Designing a minibinder for a fish interleukin-13 receptor subunit

This site mixes exposed aromatic and aliphatic side chains on beta strands with charged residues in the surrounding loops. A binder has to cover the greasy part without stranding polar groups away from water or a partner. The target is interleukin-13 receptor subunit alpha-2-like isoform X3 from Oncorhynchus, possibly a single domain of it. Every structure here, and every verdict on whether binding rises, falls or holds, comes from computation rather than measurement.

Target sequence: MQGELHDHYNDRRELVKNFQCSLYSSKAMNCSWLPANQASDLQLYYGYLGPSHIAACSEYQYRDGQRTGCHLRGSFLQYDVYFKVNGTLDGLSVQNNFLVLPRYHVKPPAPKVKITEEGRNLILSWDPPDIGAVHCWNFILKYNKCQESLGKEIQLEHVPGKVSYDQRCQYRVKLKAVYTKWCGEGGSDWSEEEIYGTEIRFSPKIPPRTLTALLNKSVRSGSSAIDHRSALQL

Starting design, a 77-residue minibinder: MSESADEVLREVAKIINENGGNTREAAKEALKLLQEFLGKNPKAEQEPPSKEDSDDSFSIAFILDSILEFLEWLLED

Helices 1 and 4 of the binder supply most of the initial contacts. Each mutant is built on the working design, the best so far, and compared with it. Residues belong to the binder unless marked as the target's.

Mutant 1. E3Y changes a loop glutamate with no lasting target contact. Should the binder carry it, predicted affinity holds steady. The tyrosine finds no partner either, and the mutation is not kept.

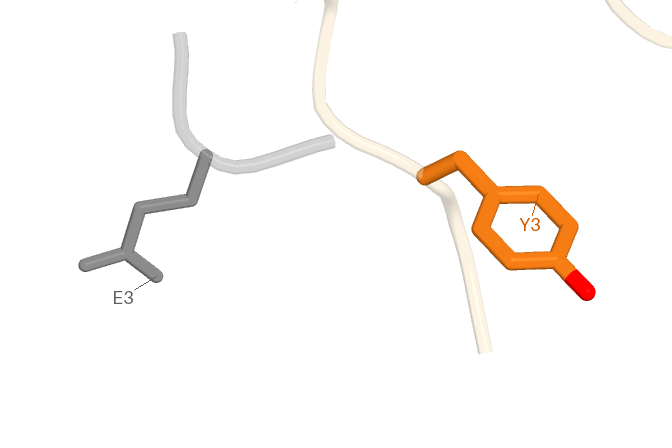
E3Y with the old binder overlaid on the new pose, old side chain gray and new orange; target residues, blue in the close-ups, are too distant to appear here. Each close-up shows one of several predicted models, with close polar atoms joined by dashes; only those that persist from model to model count as bonds in the text.

Mutant 2. V12I enlarges a helix 1 valine that grazes target L99. Modelled in the complex, this mutant seems no different as a binder. Isoleucine also only brushes that leucine, so the extra carbon appears to bury little. Valine stays.

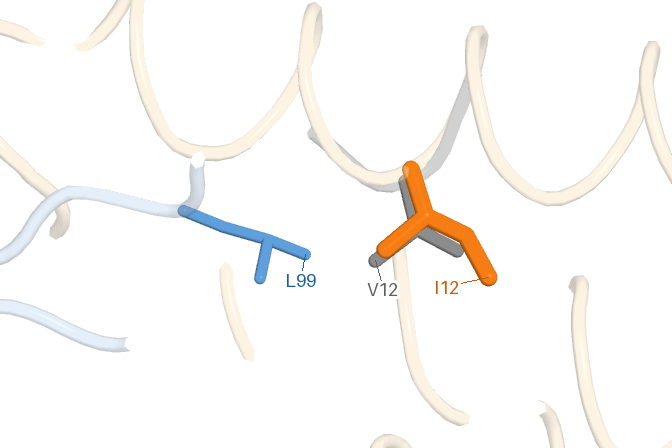
V12I beside target L99.

Mutant 3. I16F/R24H replaces a helix 1 isoleucine resting on target F98 and L99, and a helix 2 arginine with no regular partner. Predicted binding probably persists unchanged. F16 lies against target N97, H24 stays unengaged, and V12 now meets target L99, while N17 loses its packing and hydrogen bond. Gains and losses may cancel, and neither mutation is kept.

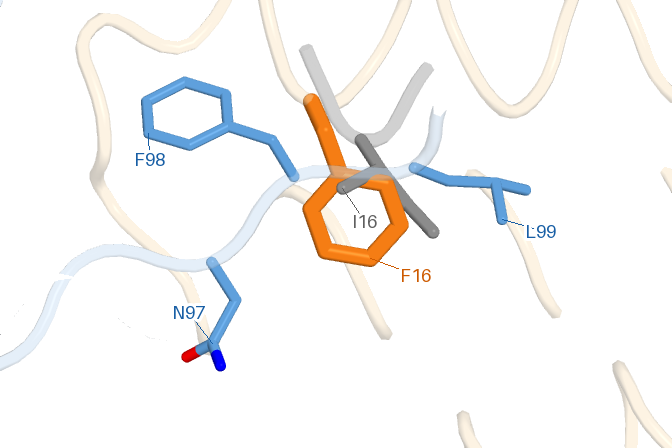
I16F with target N97, F98 and L99.

Mutant 4. R10A shortens a helix 1 arginine that lies on target Y104 and forms a salt bridge with target E185. The mutation disfavors binding in the model. Alanine reaches neither, and the D6 hydrogen bond to target Y104 and N17 packing on target F98 also go. Arginine, which stays, probably suits this spot by combining a long stem with a charged tip.

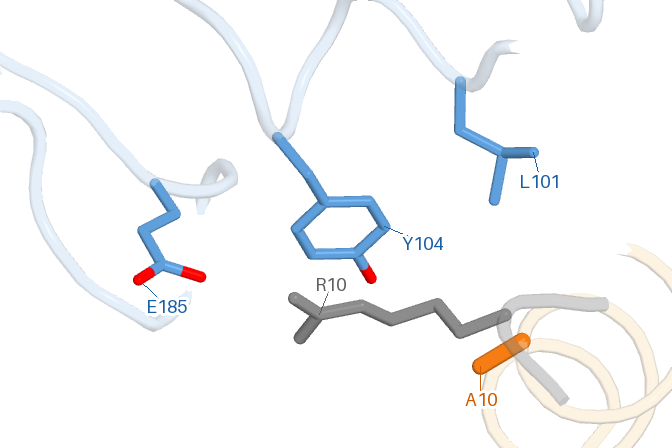
R10A with target L101, Y104 and E185.

Mutant 5. D6L removes a helix 1 aspartate that pairs with target R103 and hydrogen-bonds to target Y104. With this mutation, affinity is expected to fall. Leucine only skims the tyrosine, and the binder shifts. A hydrocarbon cannot replace either polar interaction, which likely explains the loss, and D6 is retained.

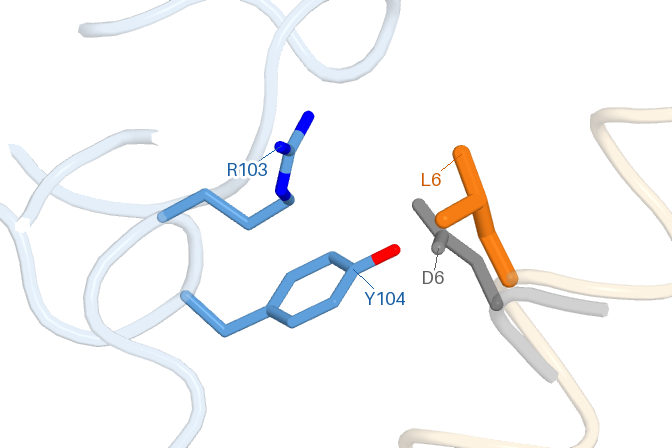
D6L with target R103 and Y104.

Mutant 6. N17I replaces a helix 1 asparagine that leans on target F98 and hydrogen-bonds to the backbone of target L99. The modelled mutant is seemingly a far weaker binder. It has no reliable pose, so its contacts cannot be read. Losing the amide may matter, but mutant 3 gives up the same bond at no net cost, so isoleucine's branched bulk may also be at fault. N17 stays.

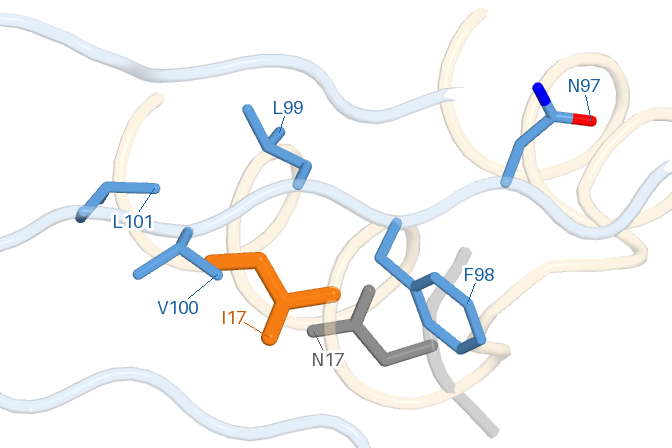
N17I overlaid on the earlier design's pose, near target N97 through L101.

Mutant 7. G21L adds a side chain to a loop glycine at the fringe of target Q95, N96 and N97. Computed binding probably stays as it is. Leucine settles against target R13 and E14, and A13 picks up target L101. These charged neighbors may offer leucine little reward, and the mutation is dropped.

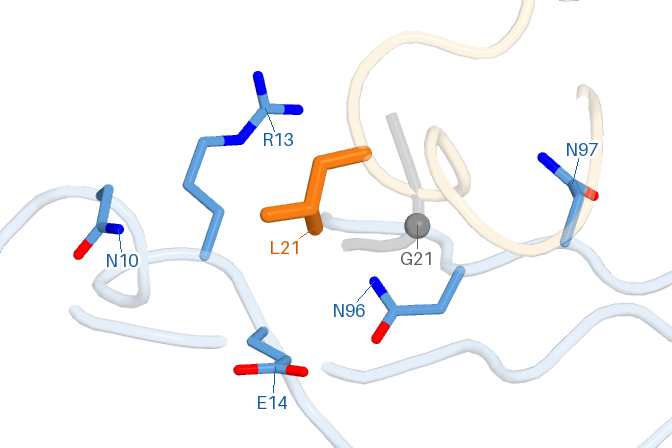
G21L with target R13, E14, N96 and N97.

Mutant 8. E3Q removes the charge from the unengaged loop glutamate. Its predicted influence on binding is neutral. The pose moves, but glutamine makes no stable contact, suggesting, as E3Y does, that this position lies outside the interface. The working design is unchanged.

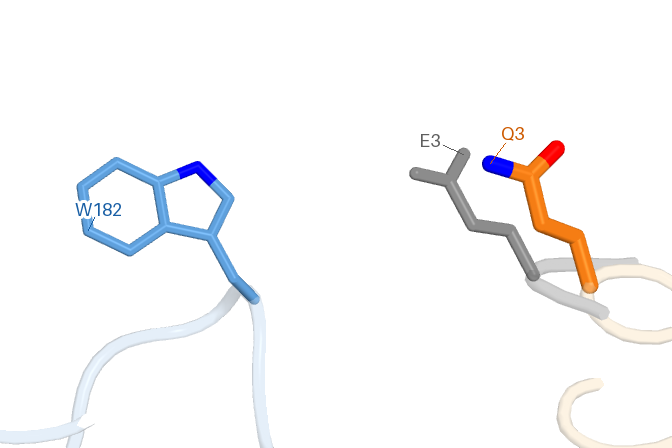
E3Q near target W182.

Mutant 9. A13M lengthens a helix 1 alanine that sits on target L99. Should the binder carry it, predicted affinity falls. The binder shifts, methionine meets target L49 instead, and D6 and R10 lose their contacts with target R103 and Y104. A larger side chain seems to push the helix out of place, so alanine remains.

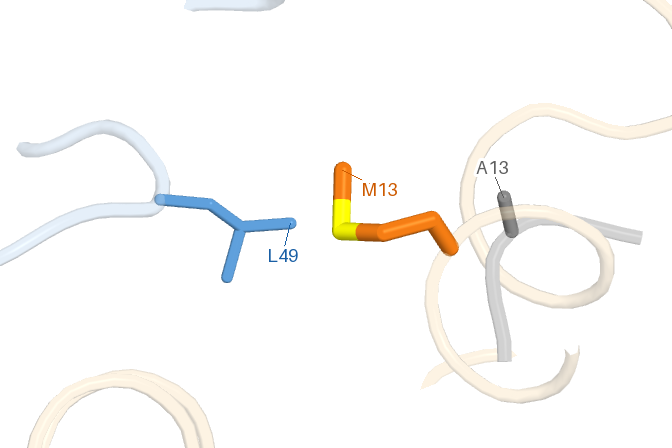
A13M beside target L49, with the old binder overlaid on the new pose.

Mutant 10. A13Q/N17G alters both the alanine on target L99 and the asparagine that engages target F98 and the L99 backbone. This mutant looks like a weaker binder in the model. Neither new residue holds a contact, the pose moves, and D6 and R10 suffer the same losses as with A13M. Crowding at 13 is plausible, but the two effects cannot be separated. Both mutations are discarded.

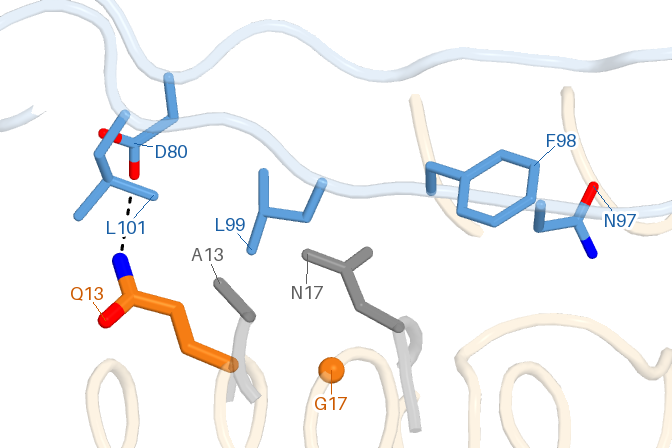
A13Q/N17G with target D80, N97, F98, L99 and L101.

Mutant 11. F70R/L74M changes two helix 4 residues, which rest on target Y82 and N97 respectively. Binding is predicted to persist much as before. R70 lies against target G50 and Y82, and M74 spans target Y82 and N97. Long, flexible side chains apparently cover this surface about as well, and the original pair stays.

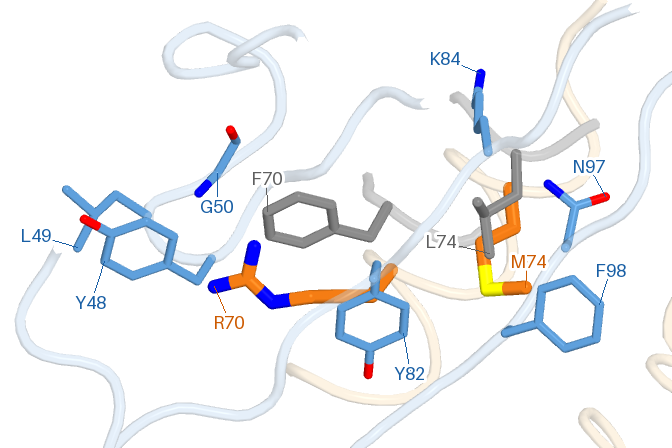
F70R/L74M with target L49, G50, Y82 and N97.

Mutant 12. I67Y replaces a helix 4 isoleucine lying against target Y82. The mutation favors binding in the model. Tyrosine packs against target D80 and L99 and hydrogen-bonds to that aspartate, while the binder shifts and gives up the contacts of I16 with target L99 and E69 with target P51. A ring tipped with a hydroxyl likely suits this border between greasy and acidic surface. I67Y enters the working design.

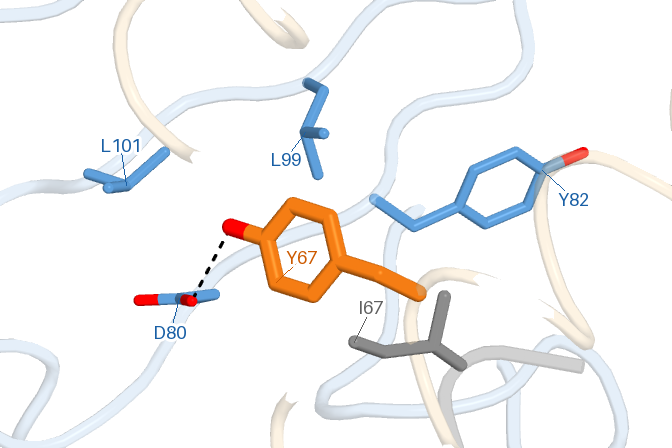
I67Y with target D80, Y82, L99 and L101.

Mutant 13. A13I puts a branched side chain where alanine meets target L99. With it, expected affinity falls. Isoleucine touches target L99 and L101, and F70 gains target L99, but the pose moves again. The added contacts do not explain the decline, although it fits the idea that position 13 has little room. Alanine is kept.

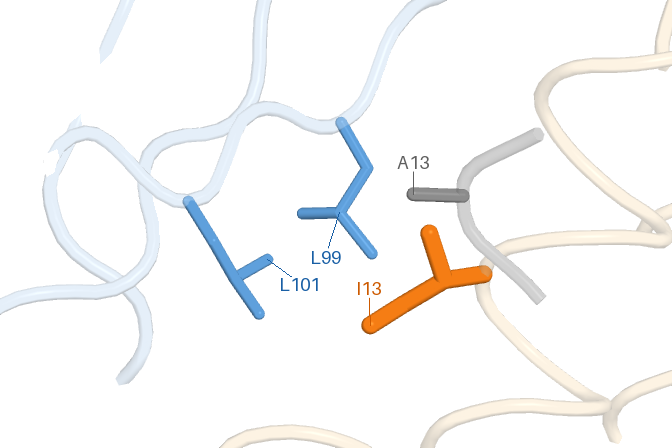
A13I with target L99 and L101.

Mutant 14. R10W replaces the arginine that engages target Y104 and E185. The modelled mutant appears to be a much weaker binder. Tryptophan covers target L101 and Y104 but forms no salt bridge. Together with R10A, this suggests that the charge matters and that packing cannot stand in for it. R10 stays.

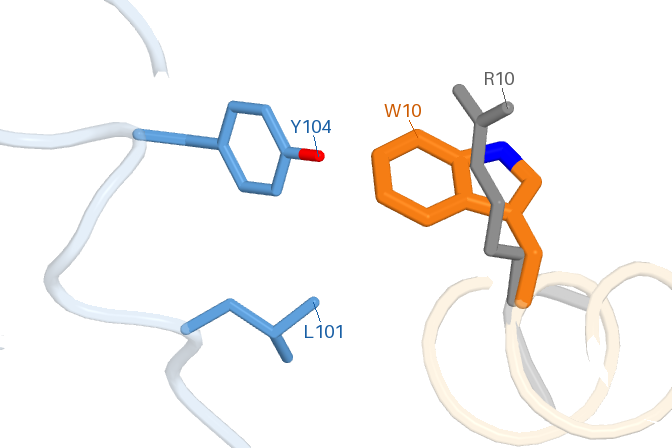
R10W with target L101 and Y104, the old binder overlaid on the new pose.

Mutant 15. F70A removes the helix 4 ring that rests on target Y82. Predicted binding probably deteriorates sharply. Alanine still touches the tyrosine in a shifted pose, and G20 gains a backbone hydrogen bond with target N97. Since arginine is tolerated here alongside L74M, the likely need is bulk rather than a ring as such. F70 is retained.

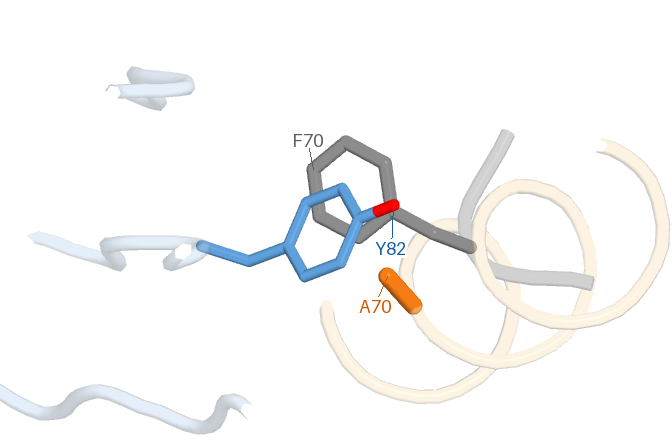
F70A beside target Y82.

Mutant 16. N22R changes a loop asparagine that, in the working design, lies against target R12 and hydrogen-bonds to its backbone. The mutation is computed to favor binding. The pose shifts and the new arginine makes only glancing contact with target R12, so the contacts do not account for the gain. Attraction to the acidic residues in that target loop is one possibility. N22R is carried forward.

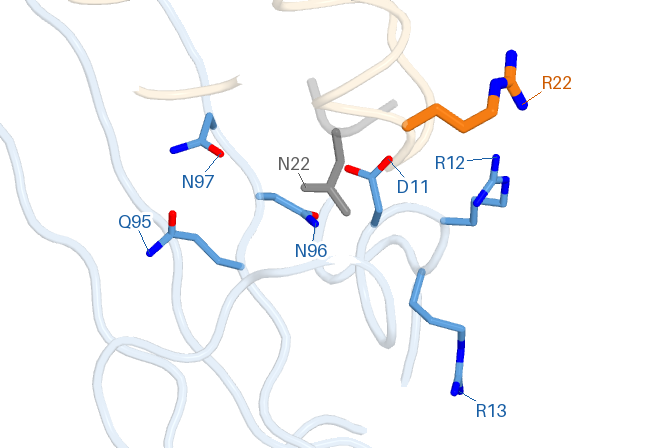
N22R with target D11, R12, R13 and Q95 through N97.

Mutant 17. I16H replaces the helix 1 isoleucine, which now rests on target F98 alone. Should the binder carry it, predicted affinity falls steeply. Histidine meets target N97 and F98, and in the shifted pose G21 makes a backbone hydrogen bond with target N97 and R22 pairs with target E14. However, F62 and S66 lose target G50, and Y67 loses target L49. Phenylalanine is tolerated here alongside R24H, so polarity seems a likelier problem than size. I16 stays.

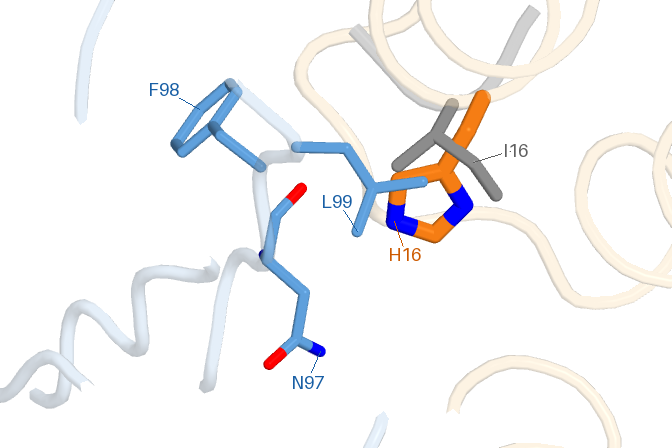
I16H with target N97, F98 and L99.

Mutant 18. L9M/G20P changes a helix 1 leucine that skims target D80 and L101, and a loop glycine that grazes target E14. In the modelled complex, this mutant is seemingly a stronger binder. M9 remains peripheral, while P20 packs against target E14, N96 and F98 and makes a backbone hydrogen bond to target N96. T23 also gains target D11, and F70 gains target L99. Proline may stiffen the loop while adding surface, but neither mutation is tested alone. Both are kept.

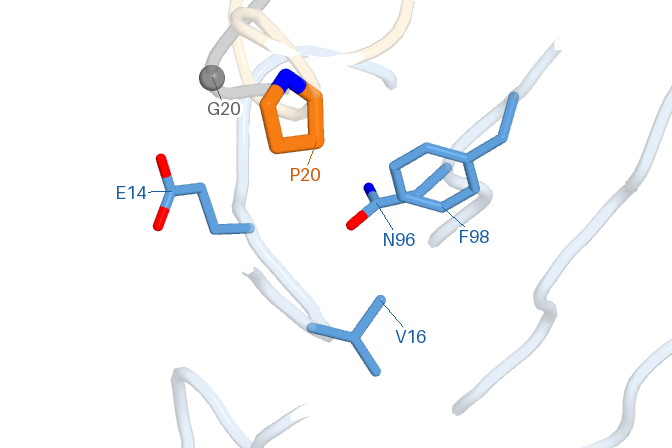
G20P with target E14, V16, N96 and F98.

The best design overall is L9M/G20P/N22R/I67Y, predicted to bind far better than the start and with a confidently modelled interface.

Final design: MSESADEVMREVAKIINENPGRTREAAKEALKLLQEFLGKNPKAEQEPPSKEDSDDSFSIAFILDSYLEFLEWLLED

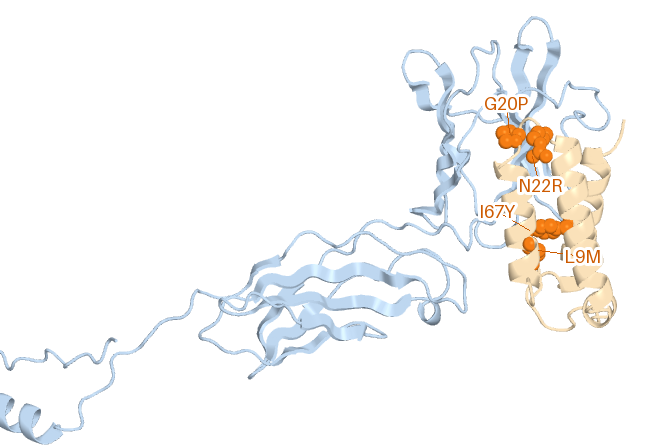
The final complex, with the target pale blue, the binder pale orange and the side chains that differ from the start as orange spheres.

The predictions favor a nonpolar center bordered by matched polar groups. On helix 1, they favor aspartate at 6 for target R103 and Y104, and arginine at 10 for target Y104 and E185. Over target F98 and L99, they prefer a small alanine at 13, a hydrophobic residue at 16 and asparagine at 17. Helix 4 does best with tyrosine at 67, reaching target D80 and L99, and a large side chain at 70 over target Y82. In the loop, arginine at 22 is favored, as is proline at 20 when accompanied by M9. The mutations tried at 3, 12 and 21 make little predicted difference. The models argue against removing the charges at 6 or 10, enlarging 13, placing histidine at 16 or isoleucine at 17, and shrinking 70, even when the change brings new contacts.